# Mutating a helical minibinder against a DUF1330 protein

A glutamate stands out on the helical face of this target, a DUF1330 domain-containing protein from Alphaproteobacteria, placing a negative charge beside a patch of leucine, valine and tyrosine. The candidates below were variants of a 93-residue minibinder against that face. All structures and outcomes were computed rather than measured, so real binding may differ.

Target sequence: MYIRVVNLKFSSKIDSDAMQALAKHEMINNLPGIISIETFQVSELHSIGILKFDSKESAEKSKVVYIDNMKKNPNIRVEIFEGERLFIVEKS

Starting binder sequence: SEPEKNIRDIKLVLYLFIQMFLSDEDSKEAKKLVDNIKTEKDFKKFIKAFMKAFKKNKKNEPYYEEKKEFLKKTLKGLLKDFKELLKEKKAEQ

The two are predicted to dock like this:
């Protein structure tokens, strides 16, 4: 299990809404090896996404398509933190 | 309405793809095509224009084939979603 945390800051609400629409409608269906996408709003123009992939290899494939092109977009500032899952514990 | 909101969301995604994947030179015309999408035929016309502009300007960039395949798959998925939303919108009338 490979985890990617994406920290996103937007120039406008329209850019934020567009990213939410992308995650909700397409990324969950089209990212290689994607298991889940969880997002939450820190503030109106600042959100965080938590992506879980079946492997590091799958996560790297998605980086080429989304992350590199997002960094070229002046309306979005993106920071990425990622790695293999160390462990998970859940209360039953 | 829910179908109308979801159609707007799809157009926002197309707008974002234009900004991420097309040159600035091609972006203005592509955004006009998105604004004019009302039918399945309009959406297909946009997909053809988008892919032509992408291939023309980006074929020599790193990861071209991966980006091309991603865009083909994703745009076809959005077209499918758009078609379903048009049916839902009509059923509400």
């Amino acid at each position: 299990m490979y985890i990617r945390v994406v920290n996103l800051k937007f120039s406008s609400k329209i850019d934020s809404d567009a990213m939410q629409a992308l995650a909700k409608h397409e990324m969950i269906n089209n990212l290689p090896g994607i298991i889940s996408i969880e997002t939450f709003q820190v503030s109106e123009l600042h959100s965080i996404g938590i992506l879980k992939f079946d492997s590091k290899e799958s996560a790297e494939k998605s980086k080429v398509v989304y992350i590199d092109n997002m960094k070229k977009n002046p309306n979005i500032r993106v920071e990425i933190f990622e790695g293999e899952r160390l462990f998970i514990v859940e209360k039953s | 309405s829910e179908p109308e909101k979801n159609i707007r969301d799809i157009k926002l995604v197309l707008y974002l793809f234009i900004q991420m994947f097309l040159s600035d030179e091609d972006s203005k015309e592509a955004k006009k095509l998105v604004d004019n999408i009302k039918t399945e035929k309009d959406f297909k016309k946009f997909i053809k224009a988008f892919m032509k502009a992408f291939k023309k300007n980006k074929k020599n960039e790193p990861y071209y084939e991966e980006k091309k395949e991603f865009l083909k798959k994703t745009l076809k998925g959005l077209l499918k979603d758009f078609k379903e939303l048009l049916k839902e919108k009509k059923a509400e009338q």

That glutamate is target E26. In the starting model, binder helix 1 lay across target A18, A21 and L22 and reached N69, while binder helix 4 covered target E26, V65 and Y66. Each candidate was compared with the parent sequence, meaning the best design up to that point. All mutations were in the binder.

## 1. F70Y

F70Y was predicted to be strongly beneficial and became the parent sequence. The phenylalanine, on helix 4, had rested against target V65 and Y66. Tyrosine kept that packing, extended it to target E26 and formed hydrogen bonds with both E26 and Y66. Binder E61 also gained a hydrogen bond to target N69. A ring with a polar tip probably suited this boundary between greasy and charged surface.

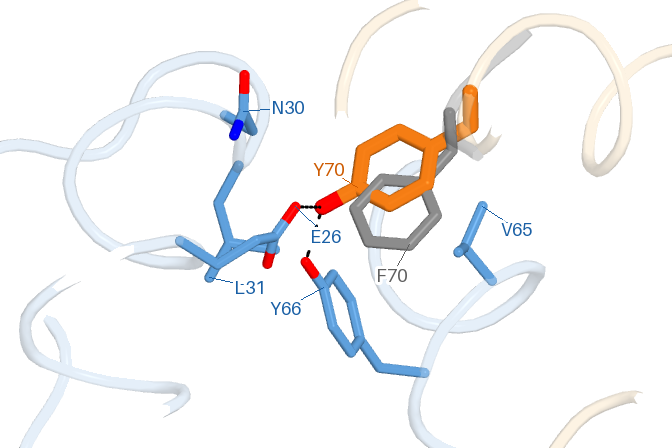
F70Y, with the old side chain in gray, the new one in orange and target E26, V65 and Y66 among the residues in blue. Only one of the repeated predictions is pictured each time, with dashes for its possible hydrogen bonds; a bond that most other predictions lack is treated as absent in the text.

## 2. N6T

N6T, early in helix 1, was predicted to diminish binding and was dropped. Asparagine had lain against target H25, which threonine only grazed, and the hydrogen bond from binder E61 to target N69 disappeared. The shorter, branched side chain may have lacked the reach to cover the histidine.

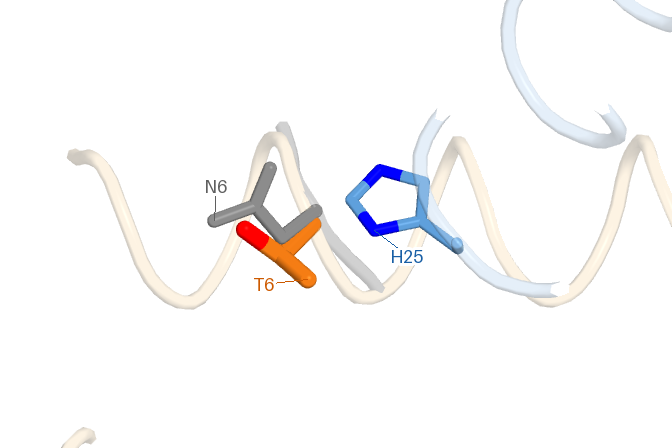
N6T beside target H25.

## 3. Y70H

Y70H was predicted to be neutral, so tyrosine stayed. Histidine preserved the hydrogen bonds to target E26 and Y66 and still covered V65 and Y66, while trading its packing against E26 for N30. This supported the idea that the site favored an aromatic ring able to hydrogen bond, with some latitude in shape.

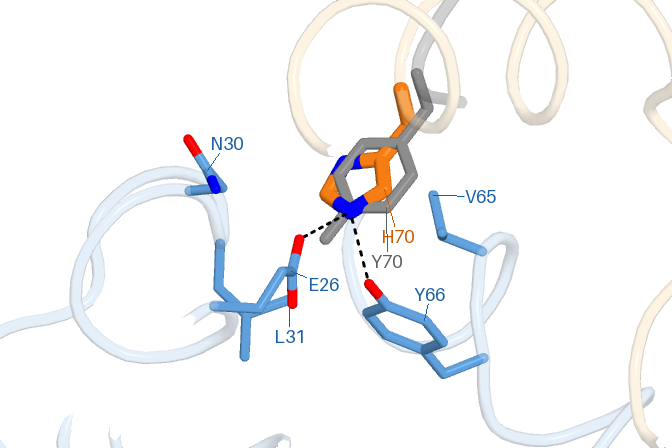
Y70H among target E26, N30, V65 and Y66.

## 4. F21N

The F21N candidate was predicted to bind more weakly and was set aside. On helix 1, asparagine replaced the ring's packing against target N69 with a hydrogen bond. Meanwhile, N69 lost its bonds to binder E61 and the backbone of binder M20. The new polar contact apparently did not repay the loss of the ring and the neighboring bonds.

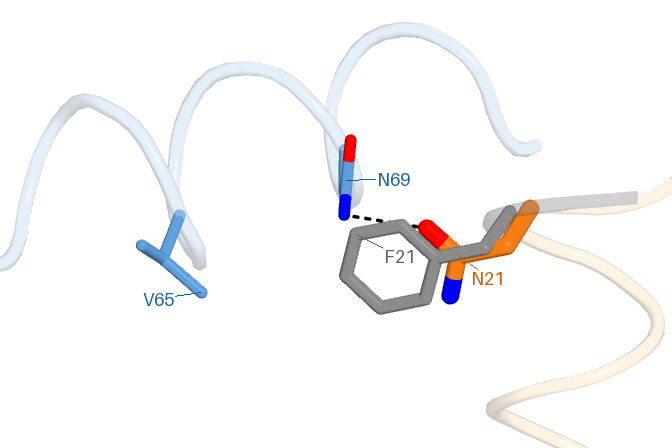
F21N next to target V65 and N69.

## 5. F21Q/Y63F

Together, F21Q/Y63F were predicted to be highly deleterious, and neither was kept. Glutamine hardly reached target N69, whereas loop residue 63 still leaned on target V64 without its hydroxyl. Packing also vanished between binder D9 and target H25, and between binder F17 and target E26. Losing the ring at 21 was a plausible cause, but Y63F could have contributed.

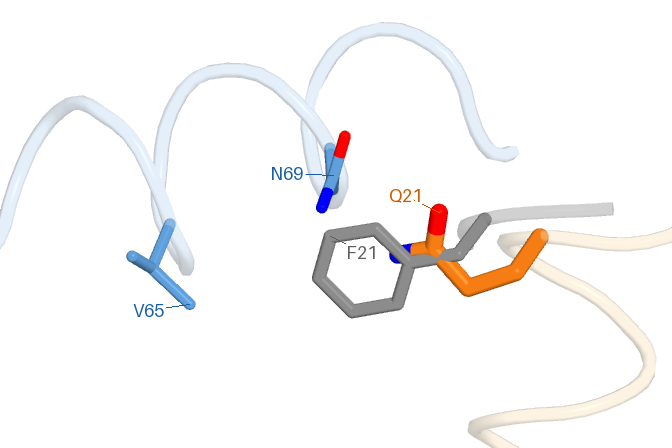
F21Q with target V65 and N69.

## 6. K67R

K67R, on helix 4, was predicted to be harmful, and lysine remained. Arginine retained the hydrogen bond to target N69, added one to the backbone of target V64 and no longer sat near the positive target K72. However, binder L16 lost its packing against target A18 and M19, as did binder F21 against target N69. Accommodating the larger group may have unseated helix 1.

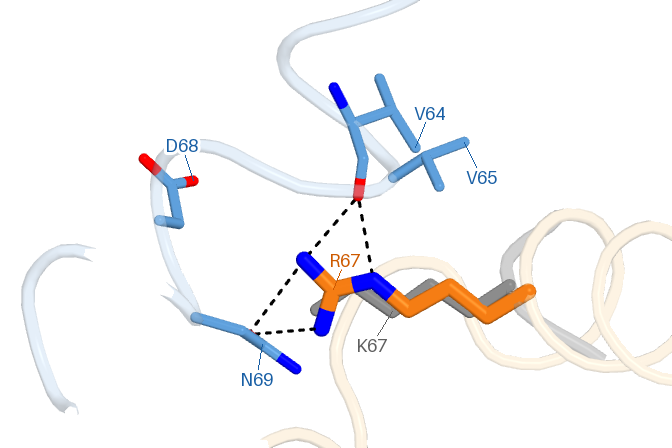
K67R near target V64, V65, D68 and N69.

## 7. M20Y/E66N

M20Y/E66N was predicted to diminish binding sharply and was discarded. Binder M20, on helix 1, had nestled against target Y66 and N69, while binder E66, on helix 4, only brushed target V64. The mutant could not be placed reliably on the target, leaving no new contacts to interpret. A rigid tyrosine might have crowded the methionine's site, though neither mutation was tested alone.

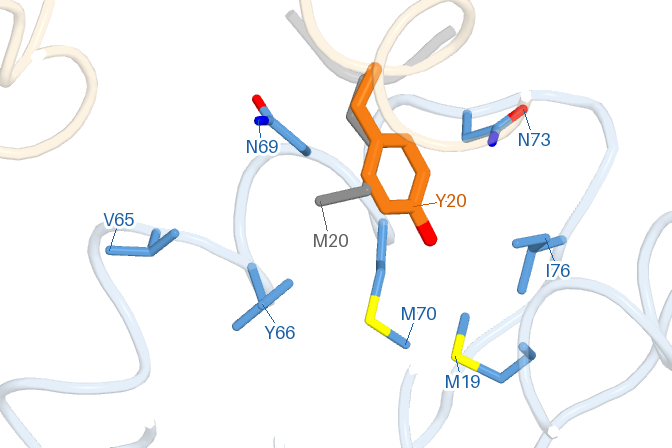
M20Y amid target M19, Y66, N69, M70 and N73.

## 8. F21N/T74N

With F21N/T74N, the binder was predicted to bind far more weakly, so the parent sequence stood. Binder N21 again bonded to target N69, and the backbone bond from binder M20 was again lost. On helix 4, N74 kept threonine's contacts with target E26 and added a hydrogen bond to target N30. Since F21N alone had cost less, T74N seemed to add a penalty despite that extra bond, perhaps through its greater size.

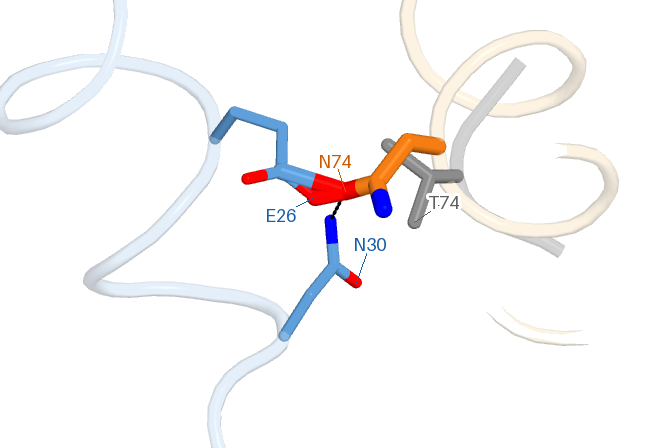
T74N facing target E26 and N30.

## 9. F21T

F21T was predicted to be deleterious and was not retained. Threonine made little contact with target N69, which lost its hydrogen bonds to binder E61 and the M20 backbone. A new salt bridge between binder K67 and target D68 did not make up the difference. As with asparagine, a small polar residue appeared to be a poor substitute for the broad phenyl ring.

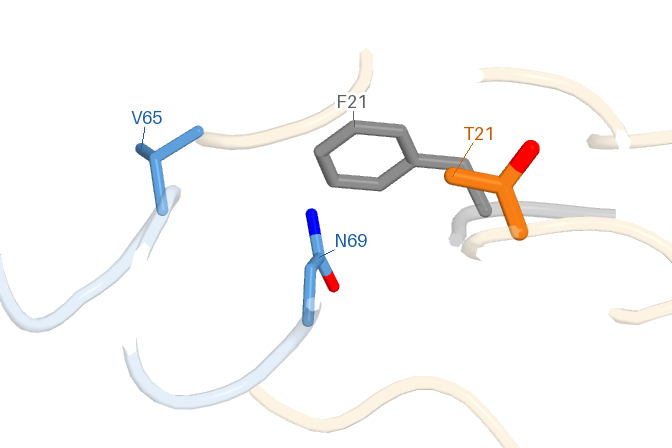
F21T alongside target V65 and N69.

## 10. T74E

The prediction for T74E was severely harmful, and it went no further. Threonine had hydrogen bonded to target E26 and packed against it. Glutamate engaged target N30 instead and put a negative charge near E26, which binder D81 now approached as well. Replacing a hydrogen bond donor with a repelling carboxylate was the likely problem.

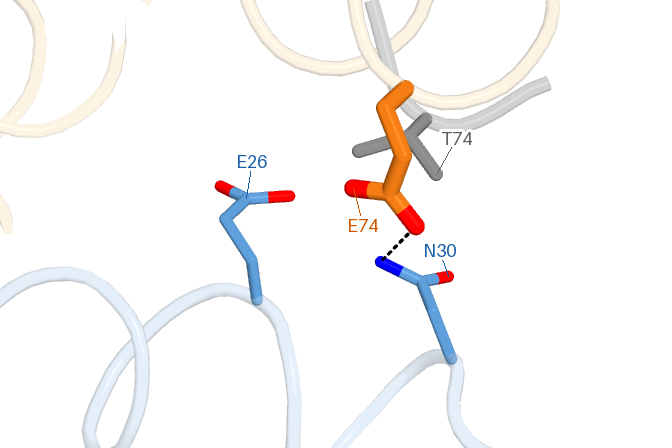
T74E opposite target E26 and N30.

## 11. D9E/M20L

D9E/M20L, both on helix 1, was predicted to boost binding, and the pair joined F70Y in the parent sequence. The longer E9 reached target K24 for a salt bridge while retaining aspartate's hydrogen bond to target H25. L20 kept the backbone bond and packing with target N69, but moved off target Y66 onto M70 and N73. Next door, binder Q19 gained hydrogen bonds to target D15 and N73, although binder Y70 lost its bond to target Y66. Charge pairing, leucine's fit or both could have supplied the gain.

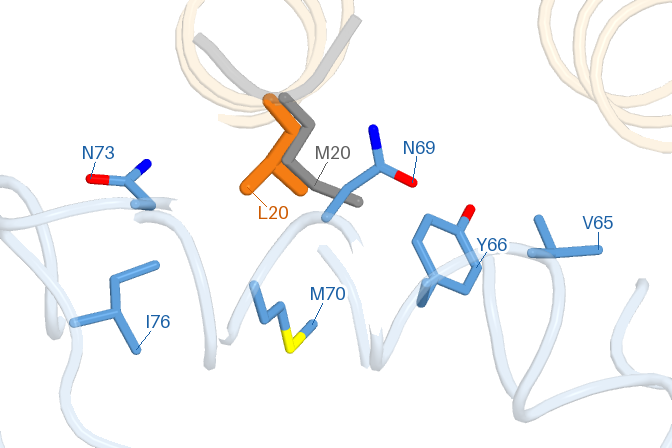
M20L surrounded by target Y66, N69, M70 and N73.

## 12. E66Y/Y70M

Weaker binding was predicted for E66Y/Y70M, which was rejected. The new tyrosine at binder position 66 lay against target V64 and V65, where glutamate had made little contact. Methionine at binder position 70, though, merely skimmed target N30 and V65, giving up the ring's broad packing and its hydrogen bond to target E26. That loss looked the likelier cause, but the pair did not isolate it.

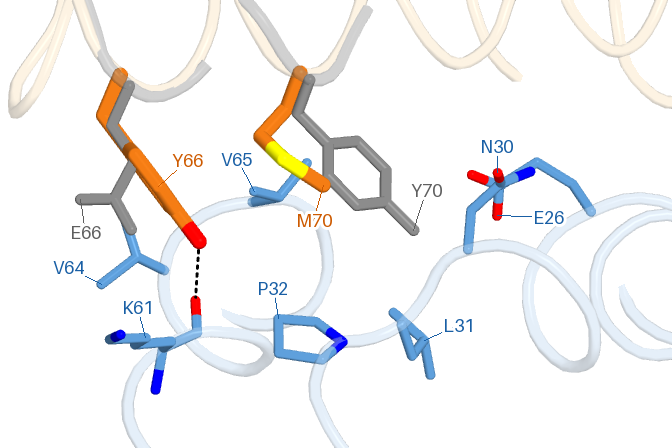
E66Y/Y70M with target E26, N30, V64 and V65.

## 13. L16F/E61N

L16F/E61N was predicted to be strongly deleterious, leaving the parent sequence unchanged. On helix 1, phenylalanine kept leucine's contacts with target A18, M19 and L22 and reached I76, but binder Q19 and L20 lost contacts with target N73. In the binder loop, N61 gave up glutamate's hydrogen bond to target N69. The bulkier ring may have shifted its neighbors, though the loop mutation could equally have mattered.

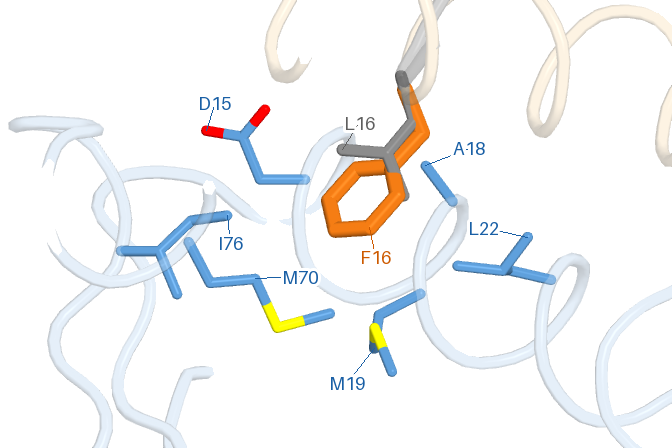
L16F against target A18, M19, L22 and I76.

## 14. T74S

T74S was predicted to bind much more tightly and was carried into the parent sequence. Serine made the same hydrogen bond and packing contact with target E26 as threonine, and binder F21 gained contact with target V65. These small differences did not explain so large an effect. Removing a methyl group may have let helix 4 settle more comfortably, consistent with the poor showing of the larger asparagine and glutamate.

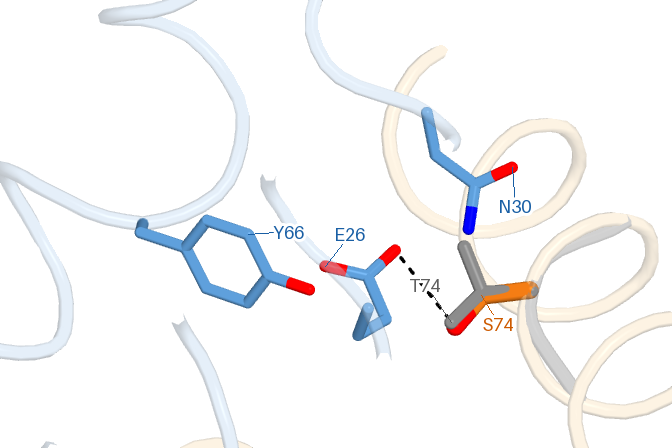
T74S near target E26, N30 and Y66.

## 15. L16Y/L20N

The L16Y/L20N pair was predicted to be harmful, so both leucines stayed. Tyrosine still touched target M19 and L22 but lost A18. Asparagine kept the backbone bond to target N69 and added a hydrogen bond to N73, yet surrendered leucine's packing against target N69, M70 and N73. Binder F17 and F21 also lost contacts. This stretch of helix 1 seemed to prefer nonpolar side chains, though the blame could not be divided.

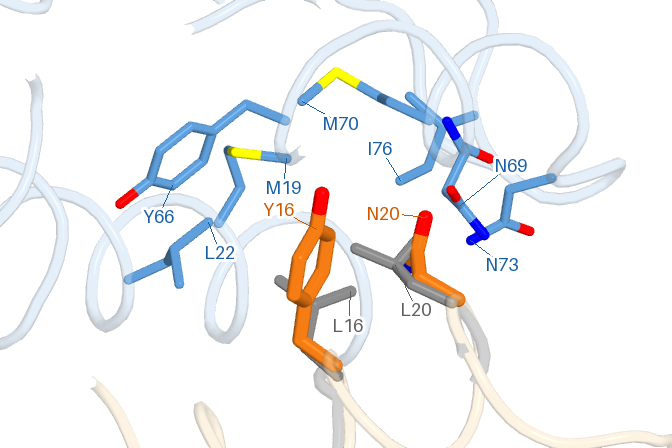
L16Y/L20N across target M19, L22, N69, M70 and N73.

## 16. E66L

E66L was predicted to be harmless but offered no gain, and it was not adopted. Glutamate had by now settled against target V64, while leucine only brushed V64 and V65. Binder F21 also slipped off target V65. Neither the charge nor the packing at binder position 66 appeared to matter much.

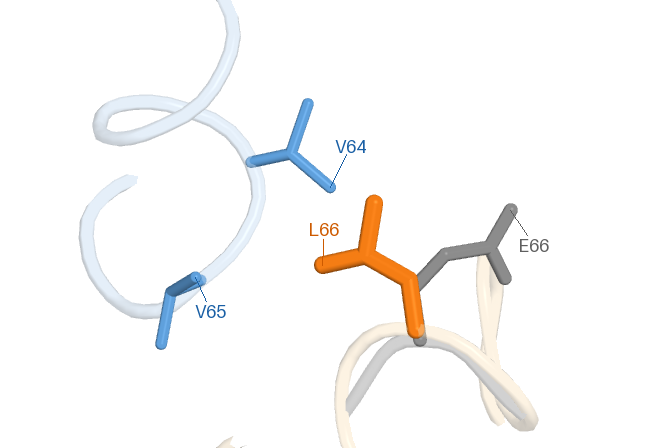
E66L beside target V64 and V65.

## 17. D81S

Predicted binding was essentially unchanged by D81S, and aspartate remained. Farther along helix 4, it had made only glancing contact with target H25 and N29. Serine had no lasting partner, although binder L78 gained packing against target E26. The position was probably too peripheral to contribute much.

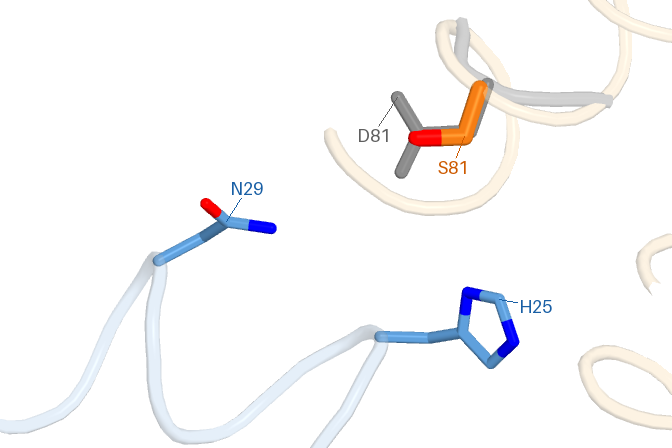
D81S near target H25 and N29.

## 18. F17A

F17A came out neutral in the prediction, and the parent sequence was retained. On helix 1, phenylalanine had touched target L22, E26 and Y66, whereas alanine made no steady contact. The contacts did not explain this tolerance, a reminder that a residue can sit in an interface without being essential to it.

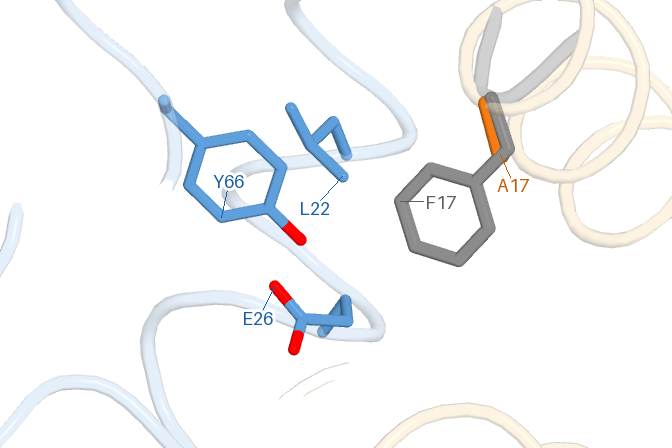
F17A with target L22, E26 and Y66.

## What the predictions favored

The best design was candidate 14, carrying D9E/M20L/F70Y/T74S. It was predicted to bind far more tightly than the start, with a confidently modelled interface.

Final binder sequence: SEPEKNIREIKLVLYLFIQLFLSDEDSKEAKKLVDNIKTEKDFKKFIKAFMKAFKKNKKNEPYYEEKKEYLKKSLKGLLKDFKELLKEKKAEQ

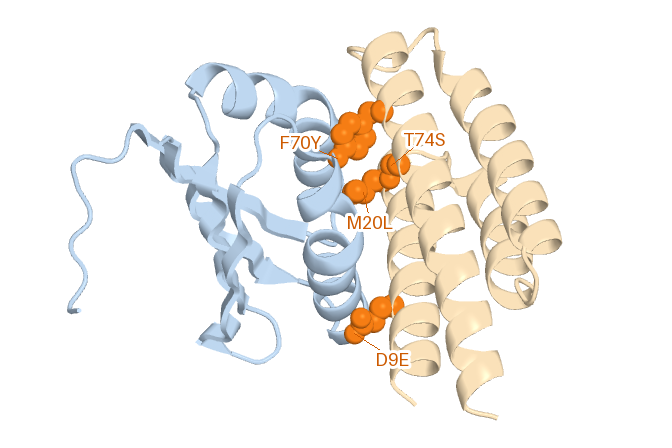
The final complex, with the target in pale blue, the binder in pale orange and the D9E/M20L/F70Y/T74S side chains as orange spheres.

The clearest preferences surrounded target E26. The predictions favored a ring that could hydrogen bond at binder position 70, either tyrosine or histidine, and a small hydroxyl residue at 74, with serine well ahead of threonine. A negative charge at 74 was strongly disfavored, and extra bulk there also looked costly.

Along binder helix 1, they favored a nonpolar face running from target A18 and L22 to N69 and N73. Phenylalanine beat small polar residues at binder position 21. Leucines at 16 and 20, and a glutamate at 9 reaching target K24, were supported only by paired mutations. Binder N6 and K67 fared better than threonine and arginine, respectively, while positions 17, 66 and 81 tolerated the single substitutions tried.

Overall, the predictions favored giving target E26 well-fitting hydrogen bond donors while preserving the packing around target N69, and avoiding new polar contacts that came at the expense of that packing.